Tuning an antibody against a bacterial DUF2185 protein

The target was a bacterial DUF2185 domain-containing protein, possibly a single domain of it. Its sequence: MADFDKHSHTPAFVCPHVFREERPVKLVSHADGDWQFLCGEIDHFEDGHVVGLAHLLERDPGLLVLADLATGWEAERDGVGATWRRLPCAPND

The site centered on an acidic loop with a phenylalanine in it, along with neighboring strands and the target's tail. The binder was an antibody Fv, numbered sequentially along each chain, which started as: VH: EVQLVQSGAEVKKPGESLKISCRGSGYKFRSSMVGWVRQMPGKGLEWMGIIIVLTSDTRYSPSFQGQVTISADKSINTAYLQWSSLKASDTAMYYCARVRQDYSRKAKILDYWGQGTLVTVSS VL: DIQMTQSPSSLSASVGDRVTITCRASQSVSNNLNWYQQKPGKTPKLLIYAASRLRSGVPSRFSGSGSGTDFTLTISSLQPEDFATYYCQQFNKFASSSFGQGTKVEIK

Modelled complex:
């Protein structure tokens, strides 16, 4: 079983809105071993932050279904509780 | 497929106004950032500025602050570059590009470019 | 305002040569440095970002290195399709950016 779905110490890179708990995670990107958890609604001029993956999973256990998201892939949903749509990452990783 | 399609070439006279467009498709344009780049004939690339489409928050290169207006209409997935009074020195190719934020590497990149809009300003 | 200076301004090389282009920033940009290729009459395209990360689909003969103020783009074995002008770009967290003046690579 992947460390992702068992309170992993894997670094989770988050956009400022997710970090500040202002918006839910709606876009997840897995590229080159890095996991990004993004609000998916707006980009920022600001840099993102790093948090522990376990803290995100406590807030939104629905992220656990993405434990098998392969590197080079991303997932997007319309909101918390909605179905994830998986697709290859855009060519920037 | 991610695409940015720009409006067609323009031939103008000094003092005229102009608004050129950049329409994005194949991705969530309204969530994104768009950058503008100038290339004068035979010259290199020059950064003009950036807009966050959803909020219209805009940042200009110092050389272009007050010289152009960058704007967007999120309802039609379009960004704009606009002059109130063109000068002959505005003759150039103008590119729009998607600015992608990579939060893990703290990088902003121009990963998809429009085809360019040639603007010619002459008497 | 951060100035980016490329060296050389132009060069000629043969197919198979190793080509090195340098880019110097007037102040530290950490690893916030991208490289673009522009072929004659074409739109620019991203090759390398974050100083050393190769964009998907870019041939492995391209590589980037450096951090802080000094950066290098290397083409390990120049190919005919590499005839182009190359630009470095810094892009900082305040959404301020600038390009180097470009390096024109001509194939003999």
């Amino acid at each position: 079983m992947a460390d992702f779905d068992k309170h992993s110490h894997t670094p989770a890179f988050v956009c400022p809105h997710v970090f500040r708990e202002e918006r839910p995670v709606k876009l997840v990107s897995h590229a080159d071993g890095d996991w990004q958890f993004l609000c998916g609604e707006i980009d920022h001029f600001e840099d993102g932050h790093v948090v522990g993956l376990a803290h995100l999973l406590e807030r939104d256990p629905g992220l656990l279904v993405l434990a098998d998201l392969a590197t080079g892939w991303e997932a997007e949903r319309d909101g918390v509780g909605a179905t994830w749509r998986r697709l290859p990452c855009a060519p920037n990783d | 497929e991610v695409q940015l399609v720009q409006s067609g070439a323009e031939v103008k006279k000094p003092g005229e106004s102009l608004k050129i467009s950049c329409r994005g498709s194949g991705y969530k344009f309204r969530s994104s950032m768009v950058g503008w780049v100038r290339q004068m004939p035979g010259k290199g690339l020059e950064w003009m500025g950036i807009i966050i489409v959803l909020t219209s928050d805009t940042r200009y290169s110092p050389s272009f602050q007050g010289q152009v207006t960058i704007s967007a209409d999120k309802s039609i997935n379009t960004a704009y570059l606009q002059w109130s009074s063109l000068k002959a020195s505005d003759t150039a190719m103008y590119y729009c590009a998607r600015v992608r934020q990579d939060y893990s590497r703290k990088a902003k990149i121009l990963d998809y470019w429009g085809q360019g809009t040639l603007v010619t300003v002459s008497s | 305002d951060i100035q980016m200076t490329q060296s050389p301004s132009s060069l000629s090389a043969s197919v198979g040569d190793r080509v090195t282009i340098t880019c110097r920033a007037s102040q530290s940009v950490s690893n916030n440095l991208n490289w673009y290729q522009q072929k004659p009459g074409k739109t620019p395209k991203l090759l390398i970002y974050a100083a050393s990360r190769l964009r998907s689909g870019v041939p492995s003969r391209f590589s980037g290195s450096g951090s802080g103020t000094d950066f290098t783009l290397t083409i390990s074995s120049l190919q005919p399709e590499d005839f182009a002008t190359y630009y470095c770009q810094q892009f900082n967290k305040f959404a301020s950016s600038s390009f180097g003046q470009g390096t024109k690579v001509e194939i003999k």

All structures and binding effects here are computed estimates that experiments would still need to confirm.

The first candidate was heavy Y103D + S104D, in CDR-H3. Y103 had packed against target C15, L38 and G48 and hydrogen-bonded to Q36 through its backbone, while S104 lay against F13 and D34. The predicted binding outlook was negative, so the starting design remained the current lead. No reliable pose emerged. Losing an aromatic ring and bringing negative charge to an acidic surface could both have hurt.

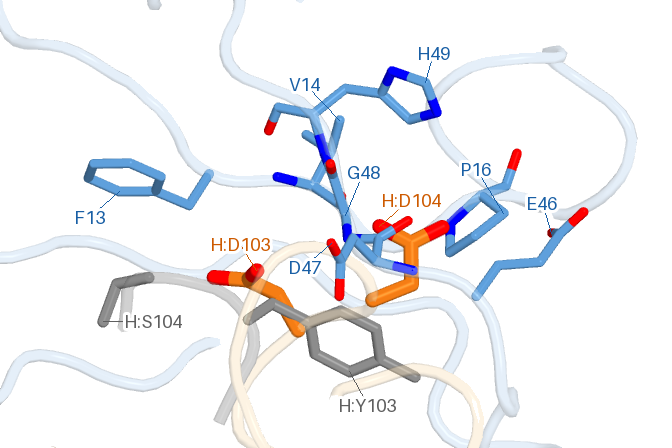
Heavy Y103D + S104D laid onto the earlier pose near target F13, P16 and D47, with old side chains gray, new ones orange and target residues blue. Each close-up shows one of several predicted models, with close polar atoms joined by dashes; some don't hold up in repeat predictions, and the text doesn't count them.

In heavy Q101N + R105K, the glutamine had only grazed target H44, E46 and D47, and the arginine had formed a salt bridge with D34. Of the two designs, the variant was by far the better predicted binder, and it became the current lead. N101 hydrogen-bonded to target D43 and the backbone of H44 and E46, and K105 bridged to both D32 and D34. Nearby, heavy Y103 gained a hydrogen bond to D43 and heavy K108 a salt bridge to D47. The shorter amide may have fitted the loop more closely, though neither substitution was tried alone.

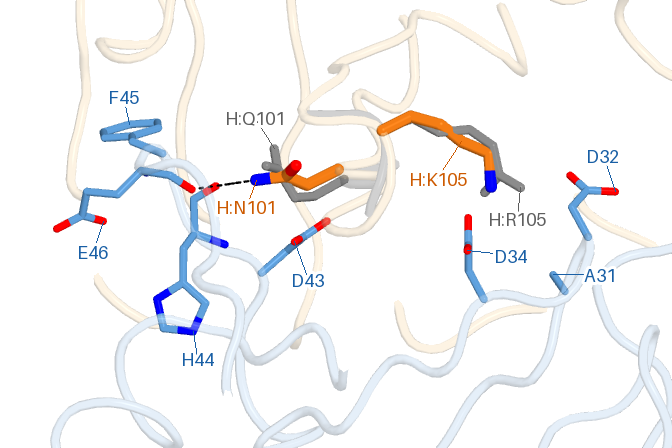
Heavy Q101N + R105K with target D32, D34 and D43 through E46.

Heavy K108Y replaced a lysine that packed against target F45, hydrogen-bonded to its backbone and paired with D47. Compared with the current lead, it was predicted to reduce affinity sharply, and it could not be placed with confidence. A rigid, neutral ring probably could not stand in for a flexible chain with a charged tip.

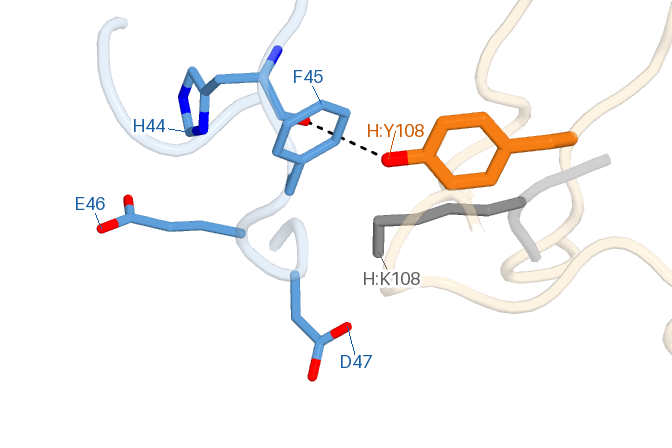
Heavy K108Y beside target H44 through D47.

Heavy L54G removed a CDR-H2 side chain that brushed target E41 and I42. Its modelled outlook was unfavorable. Glycine still skimmed I42, and heavy T55 now packed there, but heavy I52 lost that contact. The leucine may have helped keep this hydrophobic patch in shape.

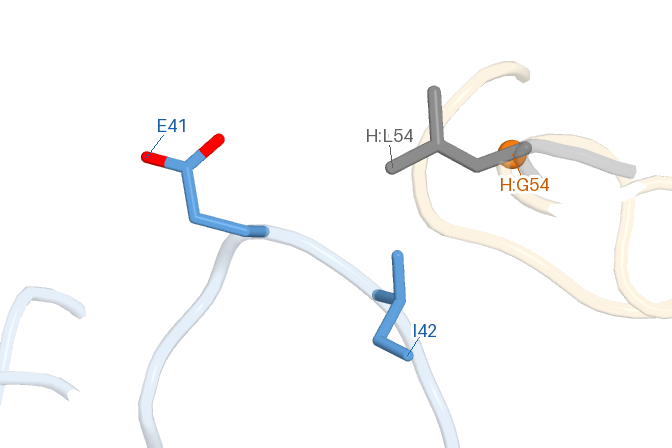
Heavy L54G near target E41 and I42.

Light K93R changed a CDR-L3 lysine in faint contact with target F45, E46 and D47. The current lead was the better predicted binder of the pair. Arginine kept the charge and packed against D47, though without a salt bridge, and the contacts did not explain the decline.

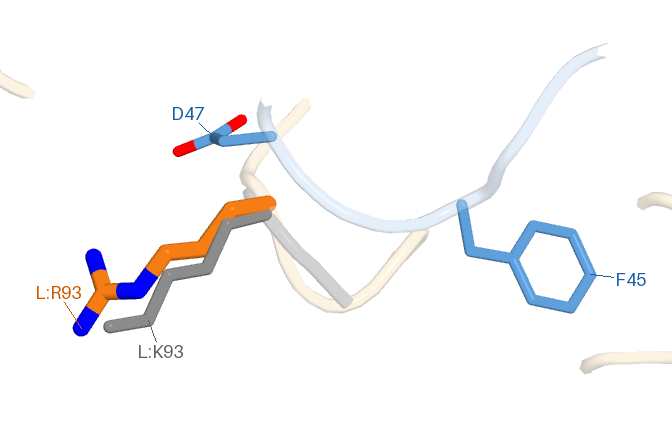
Light K93R near target F45 and D47.

Heavy S31H altered a CDR-H1 serine that hydrogen-bonded to the backbone of target E41 and, backbone to backbone, with D43. It was predicted to weaken binding. Histidine kept the D43 link and packed against E41, but its other hydrogen bond moved to the backbone of G40. A small side chain may have suited this close approach better.

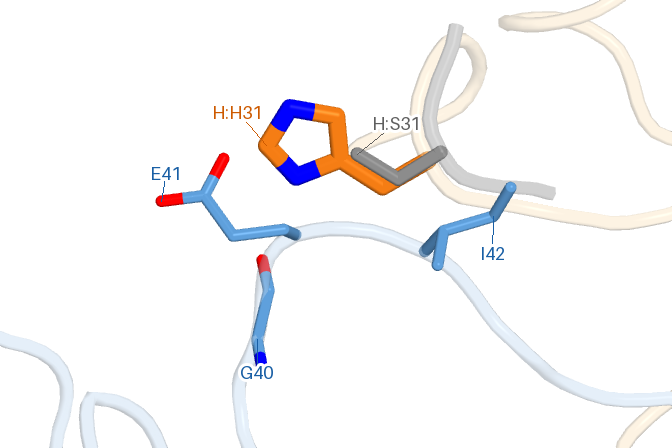
Heavy S31H beside target G40, E41 and I42.

Heavy Y103F took the hydroxyl off a tyrosine that packed against target C15, L38, H44 and G48 and hydrogen-bonded to Q36, D43 and the H44 backbone. The computed outlook was strongly negative. The ring still packed, now also against F13, P16 and D47, but its hydrogen bonds were gone and the pose shifted, with heavy S31 and N101 losing bonds to D43. The hydroxyl likely held the antibody in register with the loop.

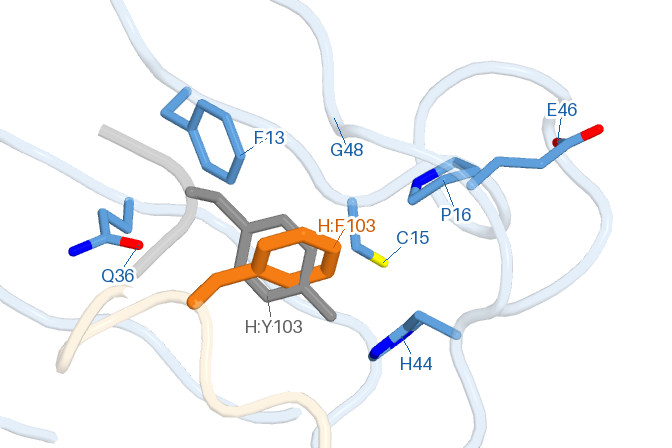
Heavy Y103F among target F13, C15, P16, Q36 and H44.

Heavy D57N + light S56P changed residues that rested against target F45 and N92, respectively. The prediction favored the current lead over this candidate. Both contacts faded to a light touch, and heavy K108 lost its salt bridge to D47, although light Y49 gained a hydrogen bond to target D32. Looser packing may have been the cost, from either substitution or both.

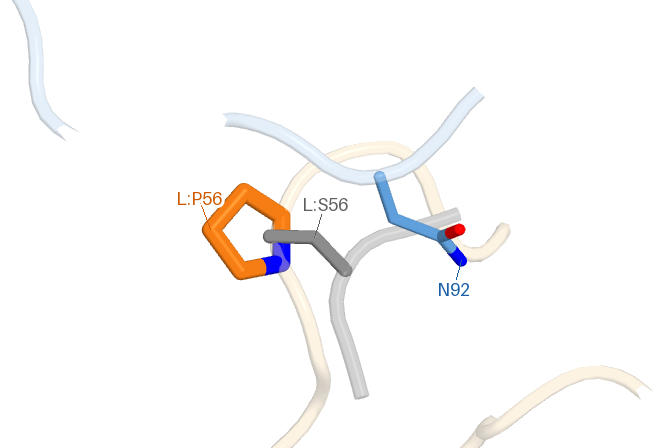
Light S56P beside target N92.

Heavy R59L swapped out a CDR-H2 arginine that packed against target F45. It was predicted to lower affinity greatly. Leucine still met F45, but heavy D57 no longer did, heavy M33 lost H44, and heavy N101 lost its bond to D43. Arginine's reach and charge perhaps organized the surrounding residues in a way that a purely hydrophobic side chain could not.

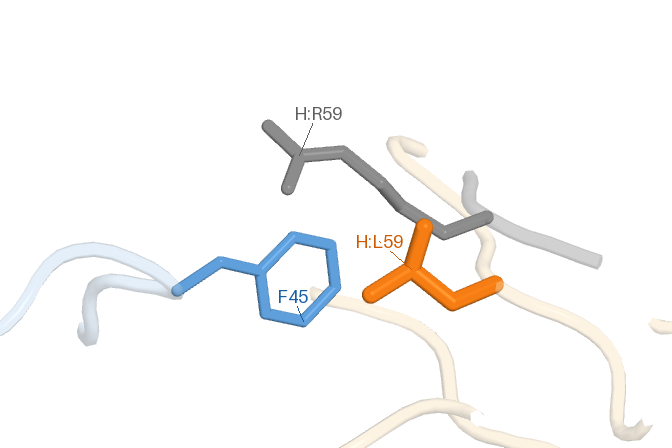
Heavy R59L against target F45.

In heavy T55S + light S56A, the threonine had skimmed target I42 and the serine had packed against N92. The binding forecast was negative. Heavy S55 still skimmed I42, while light A56 left N92 and just reached target D93. The heavy M33 contact with H44 and the heavy K108 bridge to D47 also went. Trimming these side chains may have loosened the fit, but their effects could not be separated.

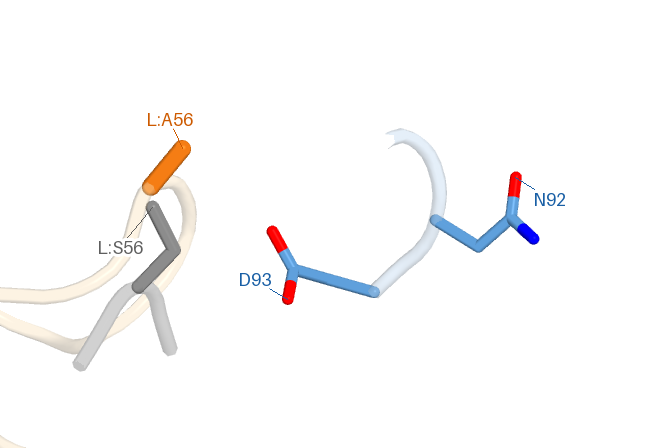
Light S56A near target N92 and D93.

Heavy S104L enlarged a serine nestled against target F13, D34 and Q36. Between the two, the current lead was the much better binder in the model. Leucine packed against L27 and L38 instead, in a shifted pose that cost heavy S31 its bonds to E41 and D43, and heavy K28 its salt bridge to E76. The original spot was probably too tight or too polar for leucine.

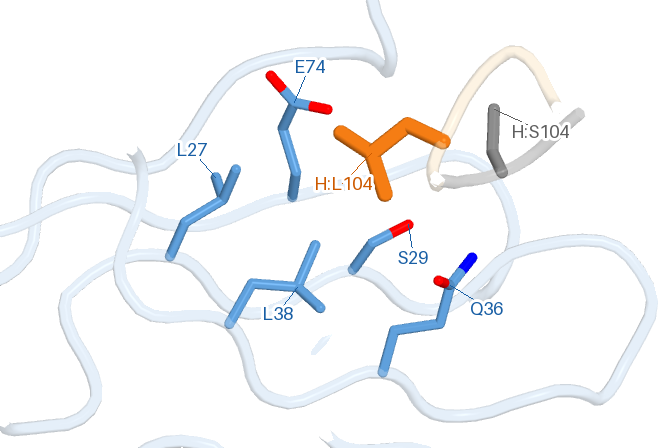
Heavy S104L, with the old binder laid onto the new pose, near target L27, Q36 and L38.

Light N32R changed a CDR-L1 asparagine that had no consistent contact with the target. It was predicted to enhance affinity, and it became the current lead, carrying heavy Q101N + R105K with it. Arginine formed a salt bridge with target D47 as heavy K108 gave up its own, and heavy N101 rearranged against D43 while releasing E46. A long, positive side chain likely let an idle position take hold of the acidic loop.

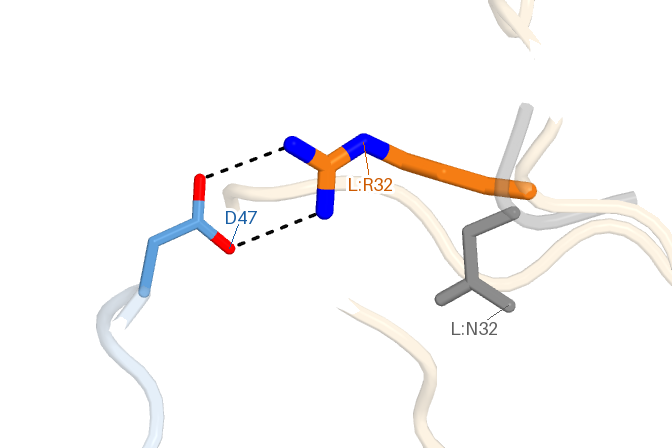
Light N32R beside target D47.

Light K93S shortened the lysine that grazed target F45 and D47. Its predicted outlook was very poor. Serine made no lasting contact, heavy N101 lost D43, and heavy M33 lost H44. Removing positive charge may have contributed, but arginine had also fallen short here, so lysine's shape seemed to matter too.

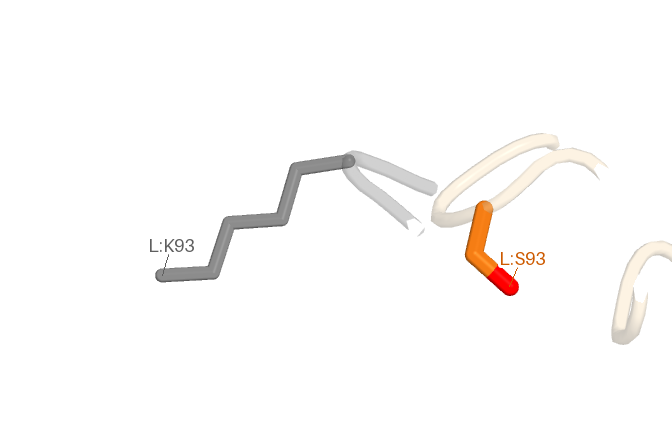
Light K93S, with the old binder laid onto the new pose and no target residue close enough to draw.

Heavy S31R replaced the serine that packed against target E41 and hydrogen-bonded to the E41 and D43 backbones. The stronger predicted binder was the current lead. Like histidine, arginine kept the D43 link and traded the E41 bond for one to the G40 backbone. It made no salt bridge, so its bulk apparently brought little in return.

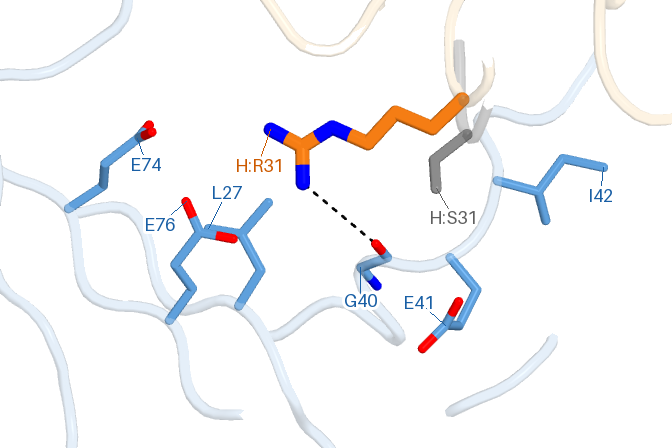
Heavy S31R near target G40, E41, E74 and E76.

Heavy S31R + T55D changed that same serine together with the threonine that brushed target I42. The pair was predicted to roughly preserve affinity, and the current lead stayed. R31 now formed a salt bridge with E76 and packed along G40 to I42, and D55 packed against I42, while heavy N101 lost D43. Since S31R alone had scored lower, T55D appeared to offset its cost.

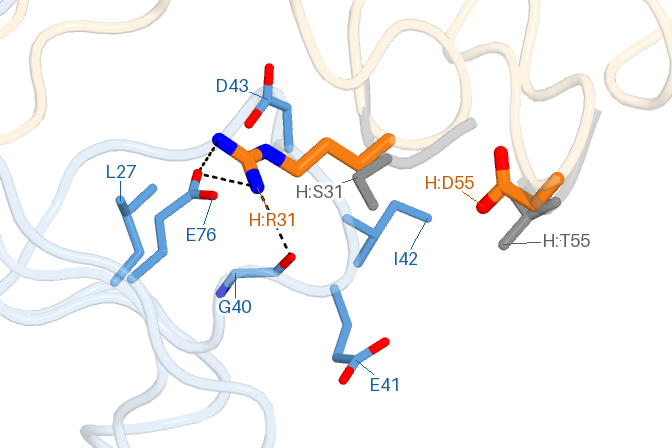
Heavy S31R + T55D with target G40 through D43 and E76.

Heavy R100M exchanged a CDR-H3 arginine that formed a salt bridge with target E74. The expected effect on binding was strongly negative, and no dependable pose was found. Methionine is long and flexible but uncharged, which suggested that the charge pairing was an important anchor.

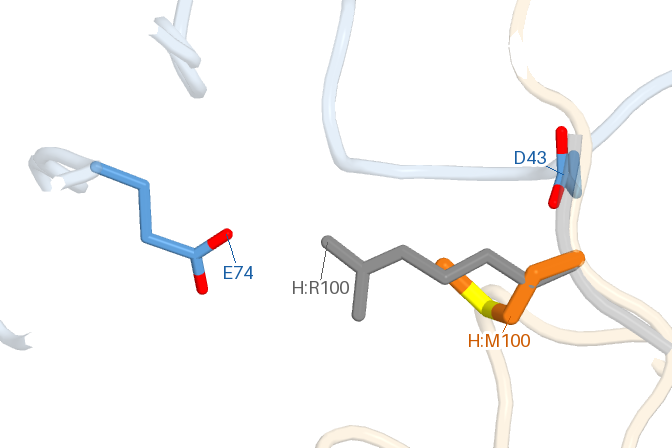
Heavy R100M laid onto the earlier pose near target D43 and E74.

In heavy S104L + light R32H, the serine had packed against target F13 and D34 and hydrogen-bonded to D34, and the arginine had paired with D47. The current lead was by far the better predicted binder, and the variant had no trustworthy pose. S104L had already fared badly alone, and the shorter, mostly neutral histidine was unlikely to keep the salt bridge, though its share of the loss was unknown.

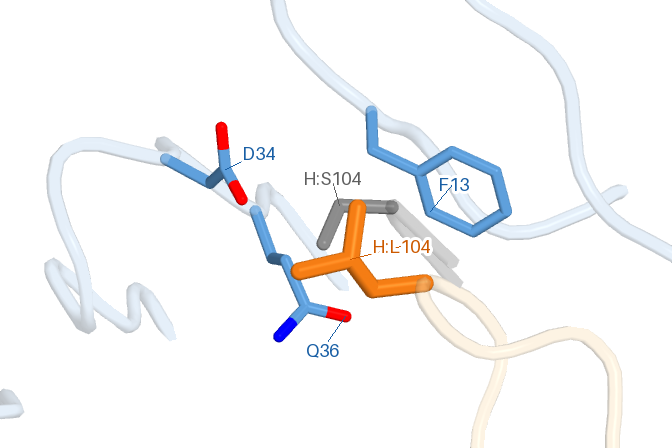
Heavy S104L near target F13, D34 and Q36.

The best design overall therefore carried heavy Q101N + R105K and light N32R. It was predicted to bind far better than the start, with moderate confidence in the modelled interface. Its sequence: VH: EVQLVQSGAEVKKPGESLKISCRGSGYKFRSSMVGWVRQMPGKGLEWMGIIIVLTSDTRYSPSFQGQVTISADKSINTAYLQWSSLKASDTAMYYCARVRNDYSKKAKILDYWGQGTLVTVSS VL: DIQMTQSPSSLSASVGDRVTITCRASQSVSNRLNWYQQKPGKTPKLLIYAASRLRSGVPSRFSGSGSGTDFTLTISSLQPEDFATYYCQQFNKFASSSFGQGTKVEIK

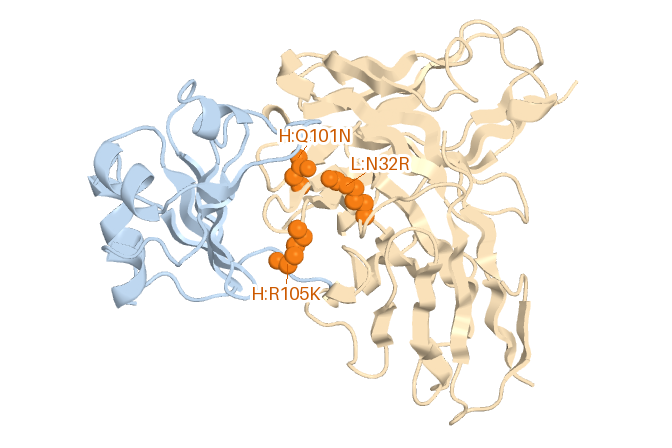
The final complex, with the target pale blue, the binder pale orange and side chains that differ from the start as orange spheres.

For this target, the predictions favored positive side chains placed against particular acids: heavy R100 at target E74, heavy K105 at D34 and light R32 at D47. Along target D43 and H44, they favored close hydrogen bonding from heavy N101 and Y103, whose hydroxyl appeared to matter even when the ring was kept. Small polar residues suited heavy 31 and 104. Target F45 was cradled by heavy M33, I50, I52, D57, R59 and K108 and light A95, with heavy I52 and L54 covering I42, and lysine was preferred at light 93 despite its faint contact.

The changes to avoid, by the same predictions, were stripping the charge from heavy 59, 100 or 108 or light 93, putting leucine at heavy 104, and placing aspartates together at heavy 103 and 104. Extra positive charge was no general recipe on this acidic surface, and it looked most useful where it could reach a specific partner without disturbing the hydrogen bonds along the loop.